Minibinder variants against a bacterial HTH marR-type domain-containing protein

The target is an HTH marR-type domain-containing protein from bacteria.

Target sequence: MSSKQDPPIDYRALAEFRYQIRRFLRFSEQVAREASLEPQHYQLLLALKGLPEGRKATITELAERLQIQHHSAVELINRLVERDLVSKQRDMLDQRQVILSLTPRGEEVLQTLAAYHRAELQIIGPALVAALKAILTDSALATTLQESESHHKNMDQEDQVVQEDK

Starting binder sequence: MIEEVKKQLKEIKKKLKELKEAGFSEDVIALFEPPIRTVKKNLKALESGSSDDADYYLEKARRAYIYYMRAYELLMQ

Every structure and outcome here reflects how a prediction model sees the interface, and none comes from a laboratory measurement.

The first candidate makes the mutation F32D in the starting design, which is the template until a variant outperforms it. Binder Phe32, in helix 2, rests against target Thr112. Computed binding goes down sharply, and the template is unchanged. The variant cannot be placed reliably on the target, so its contacts are unknown. A plausible reason is that aspartate brings a charge into a partly buried spot, where shedding water is costly.

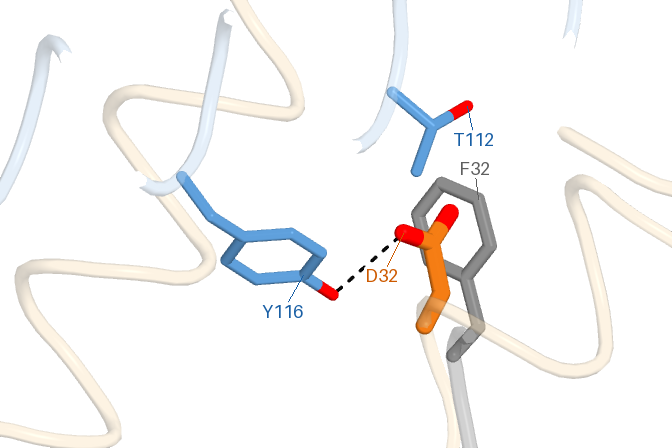
F32D near target Thr112 and Tyr116, with the old side chain in gray, the new one in orange and target residues in blue. In every panel, a dashed line is a polar contact in that particular model; the text goes by what most predictions agree on, which may be fewer bonds.

F32Q replaces the same phenylalanine, and its contact with target Thr112, with a neutral amide. This candidate underperforms in silico and is set aside. Again there is no dependable model of the complex. The penalty is smaller than with aspartate, which may mean that the site tolerates a neutral polar group more easily than a charge.

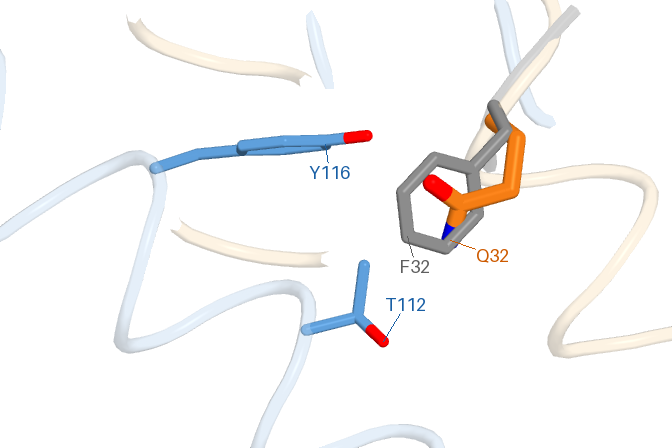
F32Q beside target Thr112 and Tyr116.

A71G removes the methyl group with which binder Ala71, in helix 3, touches target Thr112 and Tyr116. The mutation is computed to be unfavorable and is dropped. The binding arrangement becomes uncertain. Glycine probably costs both a small piece of close packing and some helix stability, since its backbone is much more flexible than that of alanine.

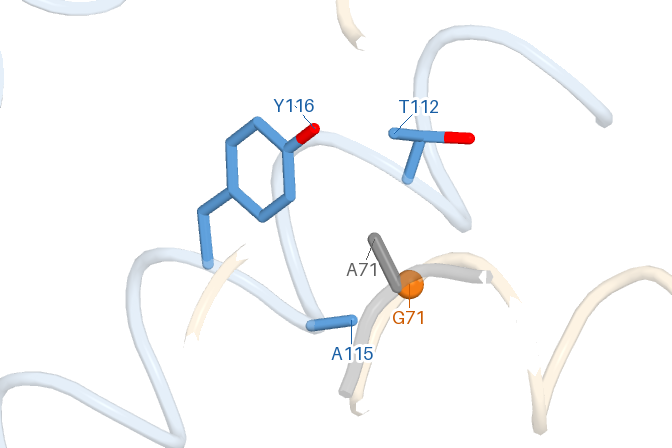
A71G with target Thr112, Ala115 and Tyr116.

L31F enlarges binder Leu31, a helix 2 residue that sits among target Ala35, Val109, Thr112 and Leu113 and makes a backbone hydrogen bond to Tyr116. The modelled interface deteriorates, so leucine stays. No trustworthy placement emerges for the variant, but a rigid aromatic ring may be too bulky for the hollow that holds leucine.

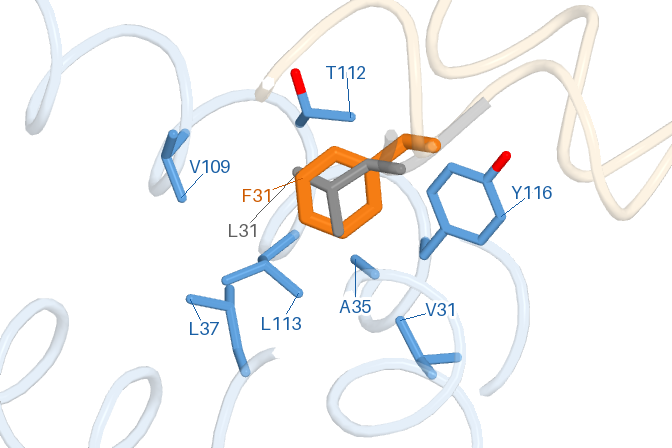
L31F among target Ala35, Leu37, Val109, Thr112, Leu113 and Tyr116.

P35Q changes a proline in binder helix 2 that only grazes target Tyr116. Computed binding goes up by a large margin, and this candidate becomes the template. Gln35 now lies against Tyr116. The longer side chain probably covers more of the ring, and replacing proline also restores a backbone NH that may steady the helix.

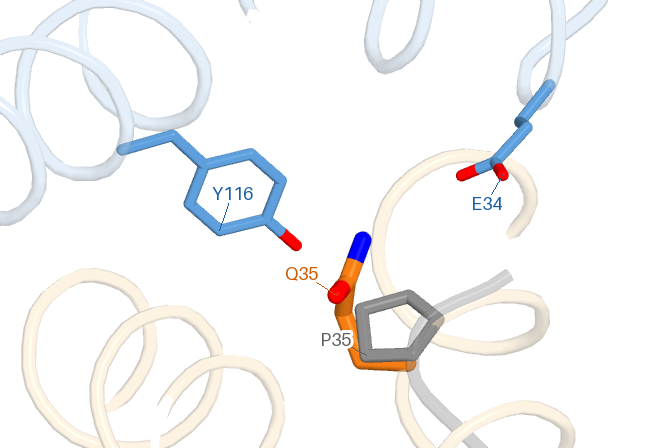
P35Q next to target Glu34 and Tyr116.

M1G, made on the P35Q template, removes the side chain of the binder's first residue, which has no lasting contact with the target. The candidate underperforms badly in silico and is not kept. Gly1 has no lasting contact either, so the interface does not explain the result.

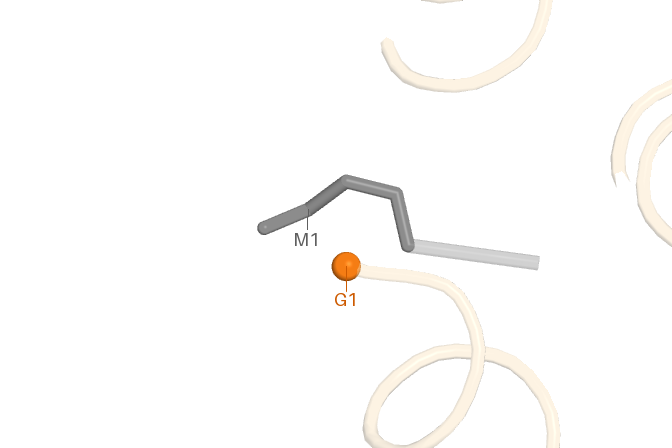
M1G, with no target residue near enough to be drawn.

F24T puts a small, branched polar residue in place of binder Phe24, a loop residue that leans on target Glu108. The modelled interface deteriorates markedly, and Phe24 is retained. Thr24 makes no steady contact with the target, and binder Leu75 loses its contact with target Gln111. Threonine is probably too short to reach Glu108 from this loop.

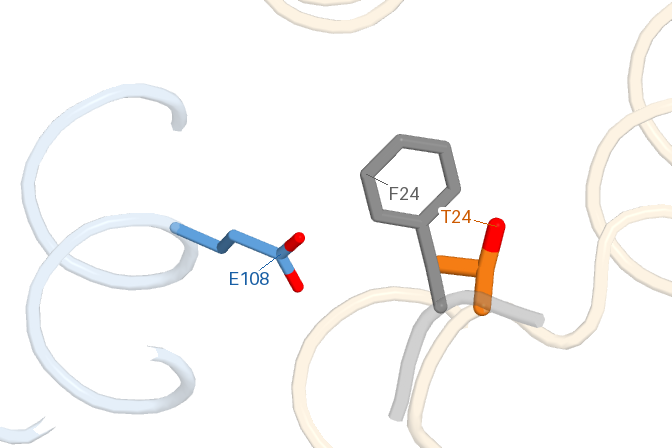
F24T near target Glu108.

F32Q is next made with Gln35 present, again replacing the ring that rests on target Thr112. Here it is computed to be favorable, and the template becomes P35Q/F32Q. Gln32 forms a hydrogen bond to target Tyr116. Binder Ser25 gains a backbone hydrogen bond to target Glu108, binder Asp27 takes over from Val28 in touching target Val109, and binder Leu75 leaves target Gln111.

The same mutation is unfavorable in the starting design, and the two backgrounds differ only at position 35. One reading is that Gln35 settles helix 2 against Tyr116 well enough for Gln32 to make its hydrogen bond. A substitution that fails in one background can therefore deserve another look once a neighbor changes.

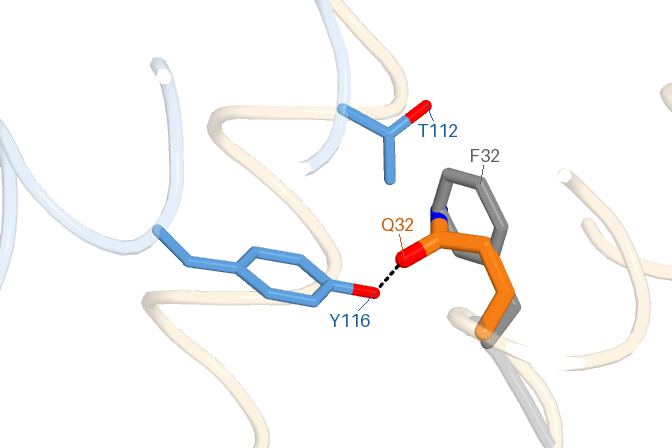
F32Q on the P35Q template, with target Thr112 and Tyr116.

F24K exchanges the loop phenylalanine that contacts target Glu108 for a long, positively charged side chain. Computed binding is essentially unchanged, and the template keeps Phe24. Lys24 forms a salt bridge with Glu108, which seems to make up for the lost ring. Taken with F24T, this suggests that position 24 needs to reach Glu108 and can do so through either packing or charge.

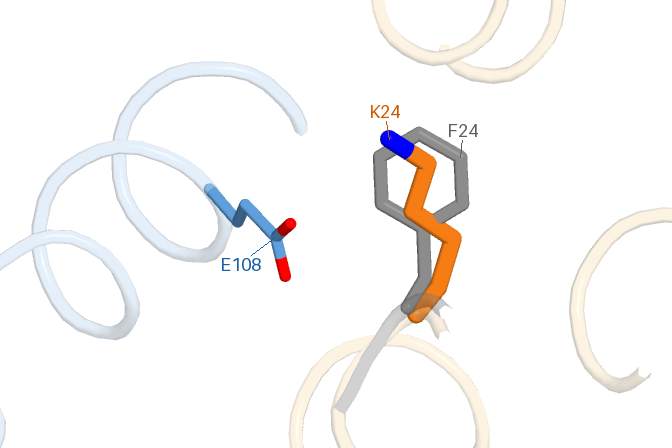
F24K beside target Glu108.

Y67I alters binder Tyr67 in helix 3, which contacts target Phe27, Tyr116, Ala119 and Glu120 and also hydrogen bonds to Glu120. Computed binding goes down steeply, and the mutation is discarded. Ile67 still touches the first three and adds target Ile123, but loses both interactions with Glu120. The Ser25 backbone bond to target Glu108 also disappears, as does the packing of binder Leu31 on target Tyr116 and of binder Ala71 on target Thr112.

A new salt bridge from binder Arg37 to target Glu34 and a contact from binder Leu75 to target Thr112 do not compensate. The length, flat ring and hydroxyl of tyrosine probably help seat the whole binder, though this mutation cannot separate their contributions.

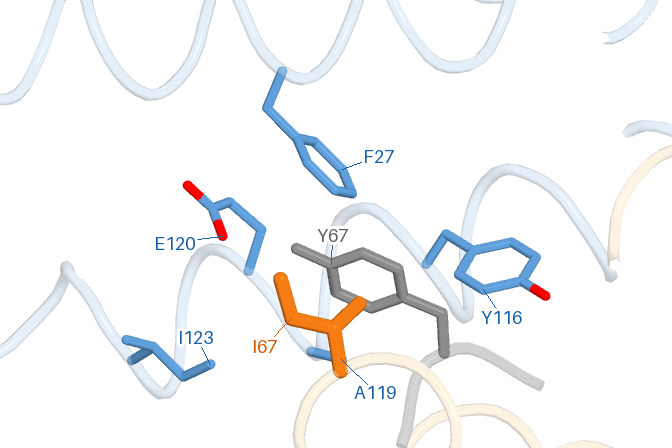
Y67I with target Phe27, Tyr116, Ala119, Glu120 and Ile123.

L31F is now made on the P35Q/F32Q template, where Leu31 touches target Ala35, Leu37, Thr112, Leu113 and Tyr116. It is computed to be strongly unfavorable and is not carried forward. Phe31 keeps all these neighbors and the backbone bond to Tyr116, and adds Val109. However, binder Ser25 comes away from target Arg105, and binder Leu75 from target Glu108. The ring may fit only by shifting the binder, so that an extra local contact comes at the expense of the surrounding fit.

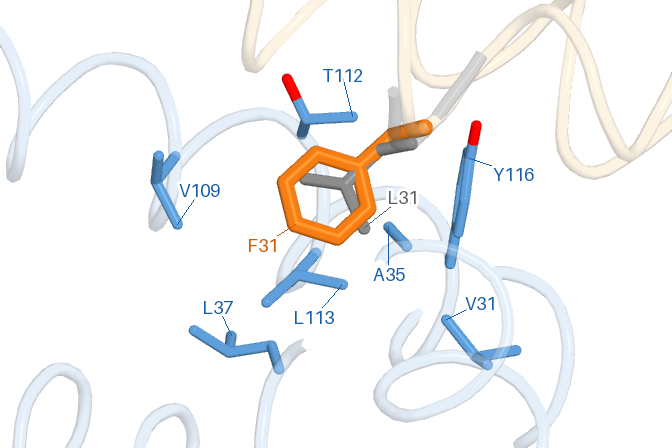
L31F on the P35Q/F32Q template, surrounded by target Ala35, Leu37, Val109, Thr112, Leu113 and Tyr116.

S25E lengthens binder Ser25, a loop residue that lies against target Arg105 and hydrogen bonds to target Glu108 through both backbone and side chain. The candidate underperforms the template in silico, so serine stays. Glu25 makes a salt bridge with Arg105, but both bonds to Glu108 are gone. An exposed ion pair is apparently a poor trade for them, and the new carboxylate may also be repelled by Glu108.

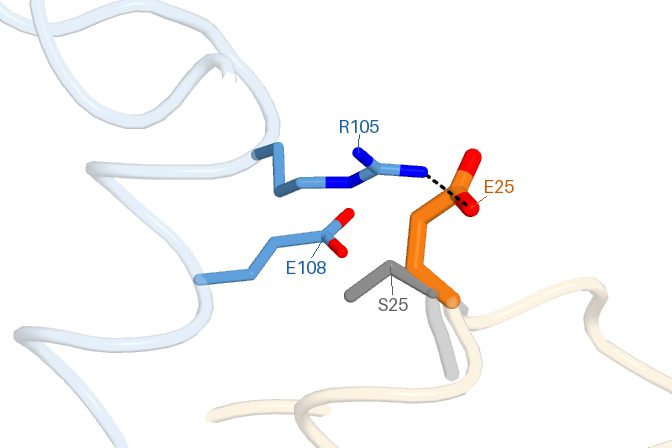
S25E with target Arg105 and Glu108.

Q35I places a branched hydrophobic residue where binder Gln35 lies against target Tyr116. The modelled interface deteriorates severely, and Gln35 is kept. Ile35 still touches Tyr116, and the only contact lost is between binder Leu75 and target Glu108, which hardly accounts for the size of the drop. Simply touching Tyr116 with something other than proline seems insufficient, and the amide or the unbranched reach of glutamine may matter.

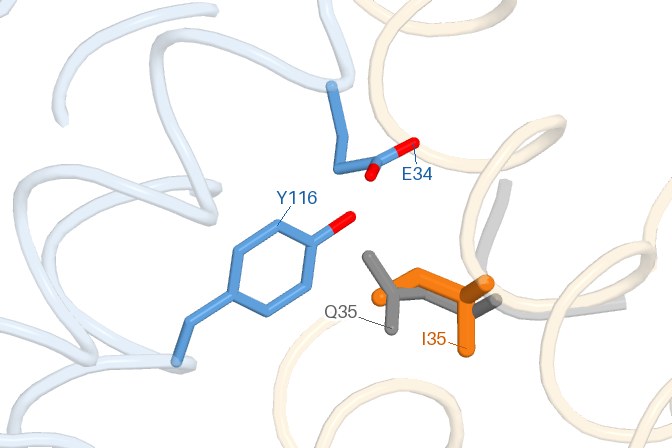
Q35I next to target Glu34 and Tyr116.

I66F enlarges binder Ile66, a helix 3 residue that just brushes target Ala119. The mutation is computed to be about neutral and is not adopted. Phe66 packs against target Ala119 and Ile123, and binder Arg70 also reaches Ala119, while binder Leu75 loses target Glu108. Added packing at this edge of the interface appears to be worth little.

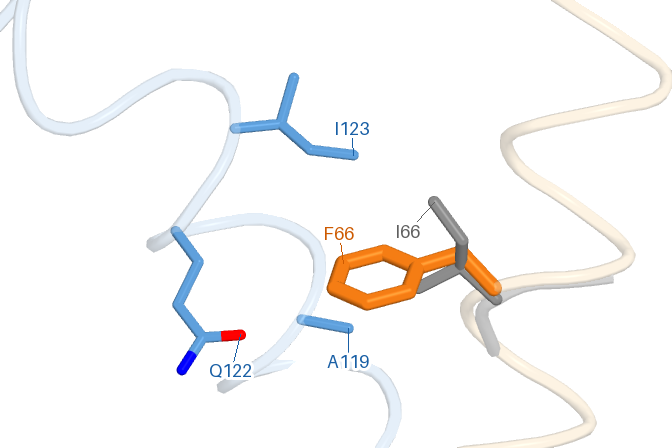
I66F near target Ala119, Gln122 and Ile123.

S25T adds a methyl group to the serine that touches target Arg105 and hydrogen bonds to Glu108. Computed binding stays about level, and the template remains as it is. Thr25 keeps the Arg105 contact and the side-chain bond to Glu108, although the backbone bond and the contact of binder Leu75 with Glu108 are lost. The comparison with S25E suggests that a small hydroxyl-bearing residue is what suits this position.

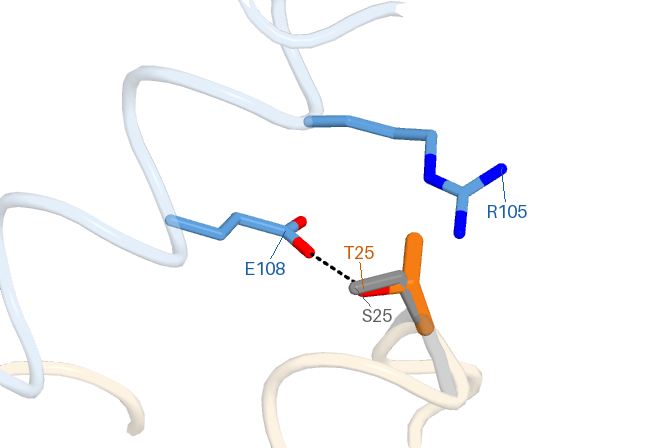
S25T with target Arg105 and Glu108.

L31W puts tryptophan into the hollow that target Ala35, Leu37, Thr112, Leu113 and Tyr116 form around binder Leu31. Computed binding falls a long way, and leucine is retained. The model finds no reliable arrangement for the complex. Together with both L31F candidates, this points to a pocket that suits leucine and accommodates large aromatic rings poorly.

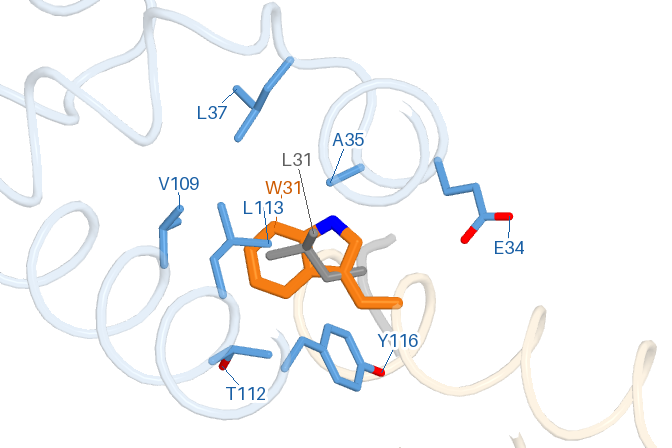
L31W among target Glu34, Ala35, Leu37, Val109, Thr112, Leu113 and Tyr116.

P34A replaces binder Pro34, which touches target Glu34 from helix 2. The modelled interface improves, and the template becomes P35Q/F32Q/P34A. Ala34 keeps the contact with Glu34, binder Arg37 gains a hydrogen bond to the backbone of that glutamate, and binder Val28 again touches target Val109. Binder Leu75 loses target Glu108. Since the mutated residue keeps the same partner, the benefit probably comes from a more regular helix that positions its neighbors better.

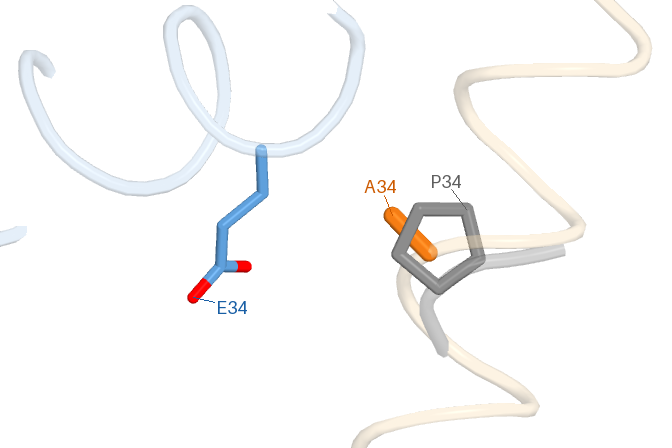
P34A beside target Glu34.

L74M substitutes a longer, more flexible side chain for binder Leu74, which rests on target Gln111 near the end of helix 3. The candidate roughly matches the template in silico, so Leu74 stays. Met74 touches target Ala115 as well as Gln111. As with I66F, an extra hydrophobic contact at the periphery seems to add little.

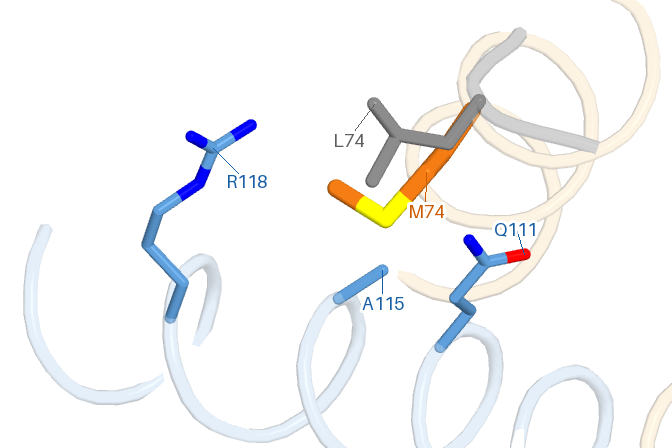
L74M with target Gln111, Ala115 and Arg118.

The best design overall is F32Q/P34A/P35Q. It far outperforms the starting design in silico, its interface is predicted with confidence, and all three mutations lie in helix 2.

Final binder sequence: MIEEVKKQLKEIKKKLKELKEAGFSEDVIALQEAQIRTVKKNLKALESGSSDDADYYLEKARRAYIYYMRAYELLMQ

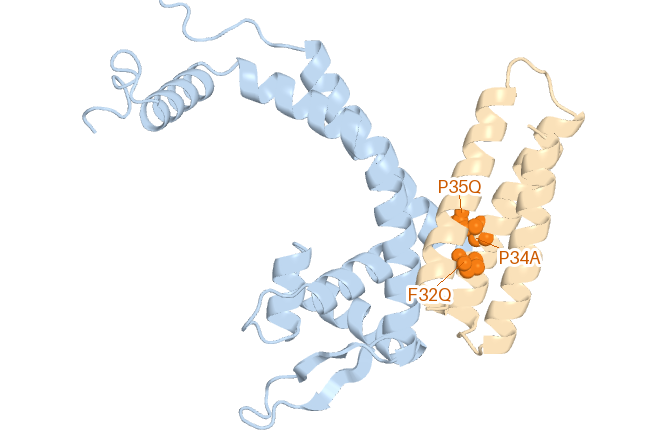
The whole final complex, with the target in pale blue, the binder in pale orange and the side chains that differ from the start as orange spheres.

The predictions favor a binder that surrounds target Tyr116 from two helices. In helix 2, they favor leucine at position 31 to fill the hydrophobic pocket and bond to Tyr116 through its backbone, glutamine at 35 to lie against the tyrosine, and, once Gln35 is present, glutamine at 32 to hydrogen bond to it. Alanine is preferred over proline at 34. In helix 3, they favor tyrosine at 67, spanning target Phe27, Tyr116 and Ala119 and bonding to Glu120, and alanine at 71 against target Thr112 and Tyr116.

In the binder's loop, predicted binding is best with a side chain at 24 long enough to reach target Glu108, such as phenylalanine or lysine, and with serine or threonine at 25. The final model also has salt bridges from binder Asp27 to target Arg83 and Arg105 and from binder Arg63 to target Glu120, though no candidate tests them. Positions 66 and 74 accept the alternative hydrophobic residues tried without benefit. The predictions argue against aromatic rings at 31, aspartate at 32 (tried only alongside Pro35), proline or isoleucine at 35, threonine at 24, glutamate at 25, isoleucine at 67, and glycine at 71 or, for reasons the contacts do not show, at position 1.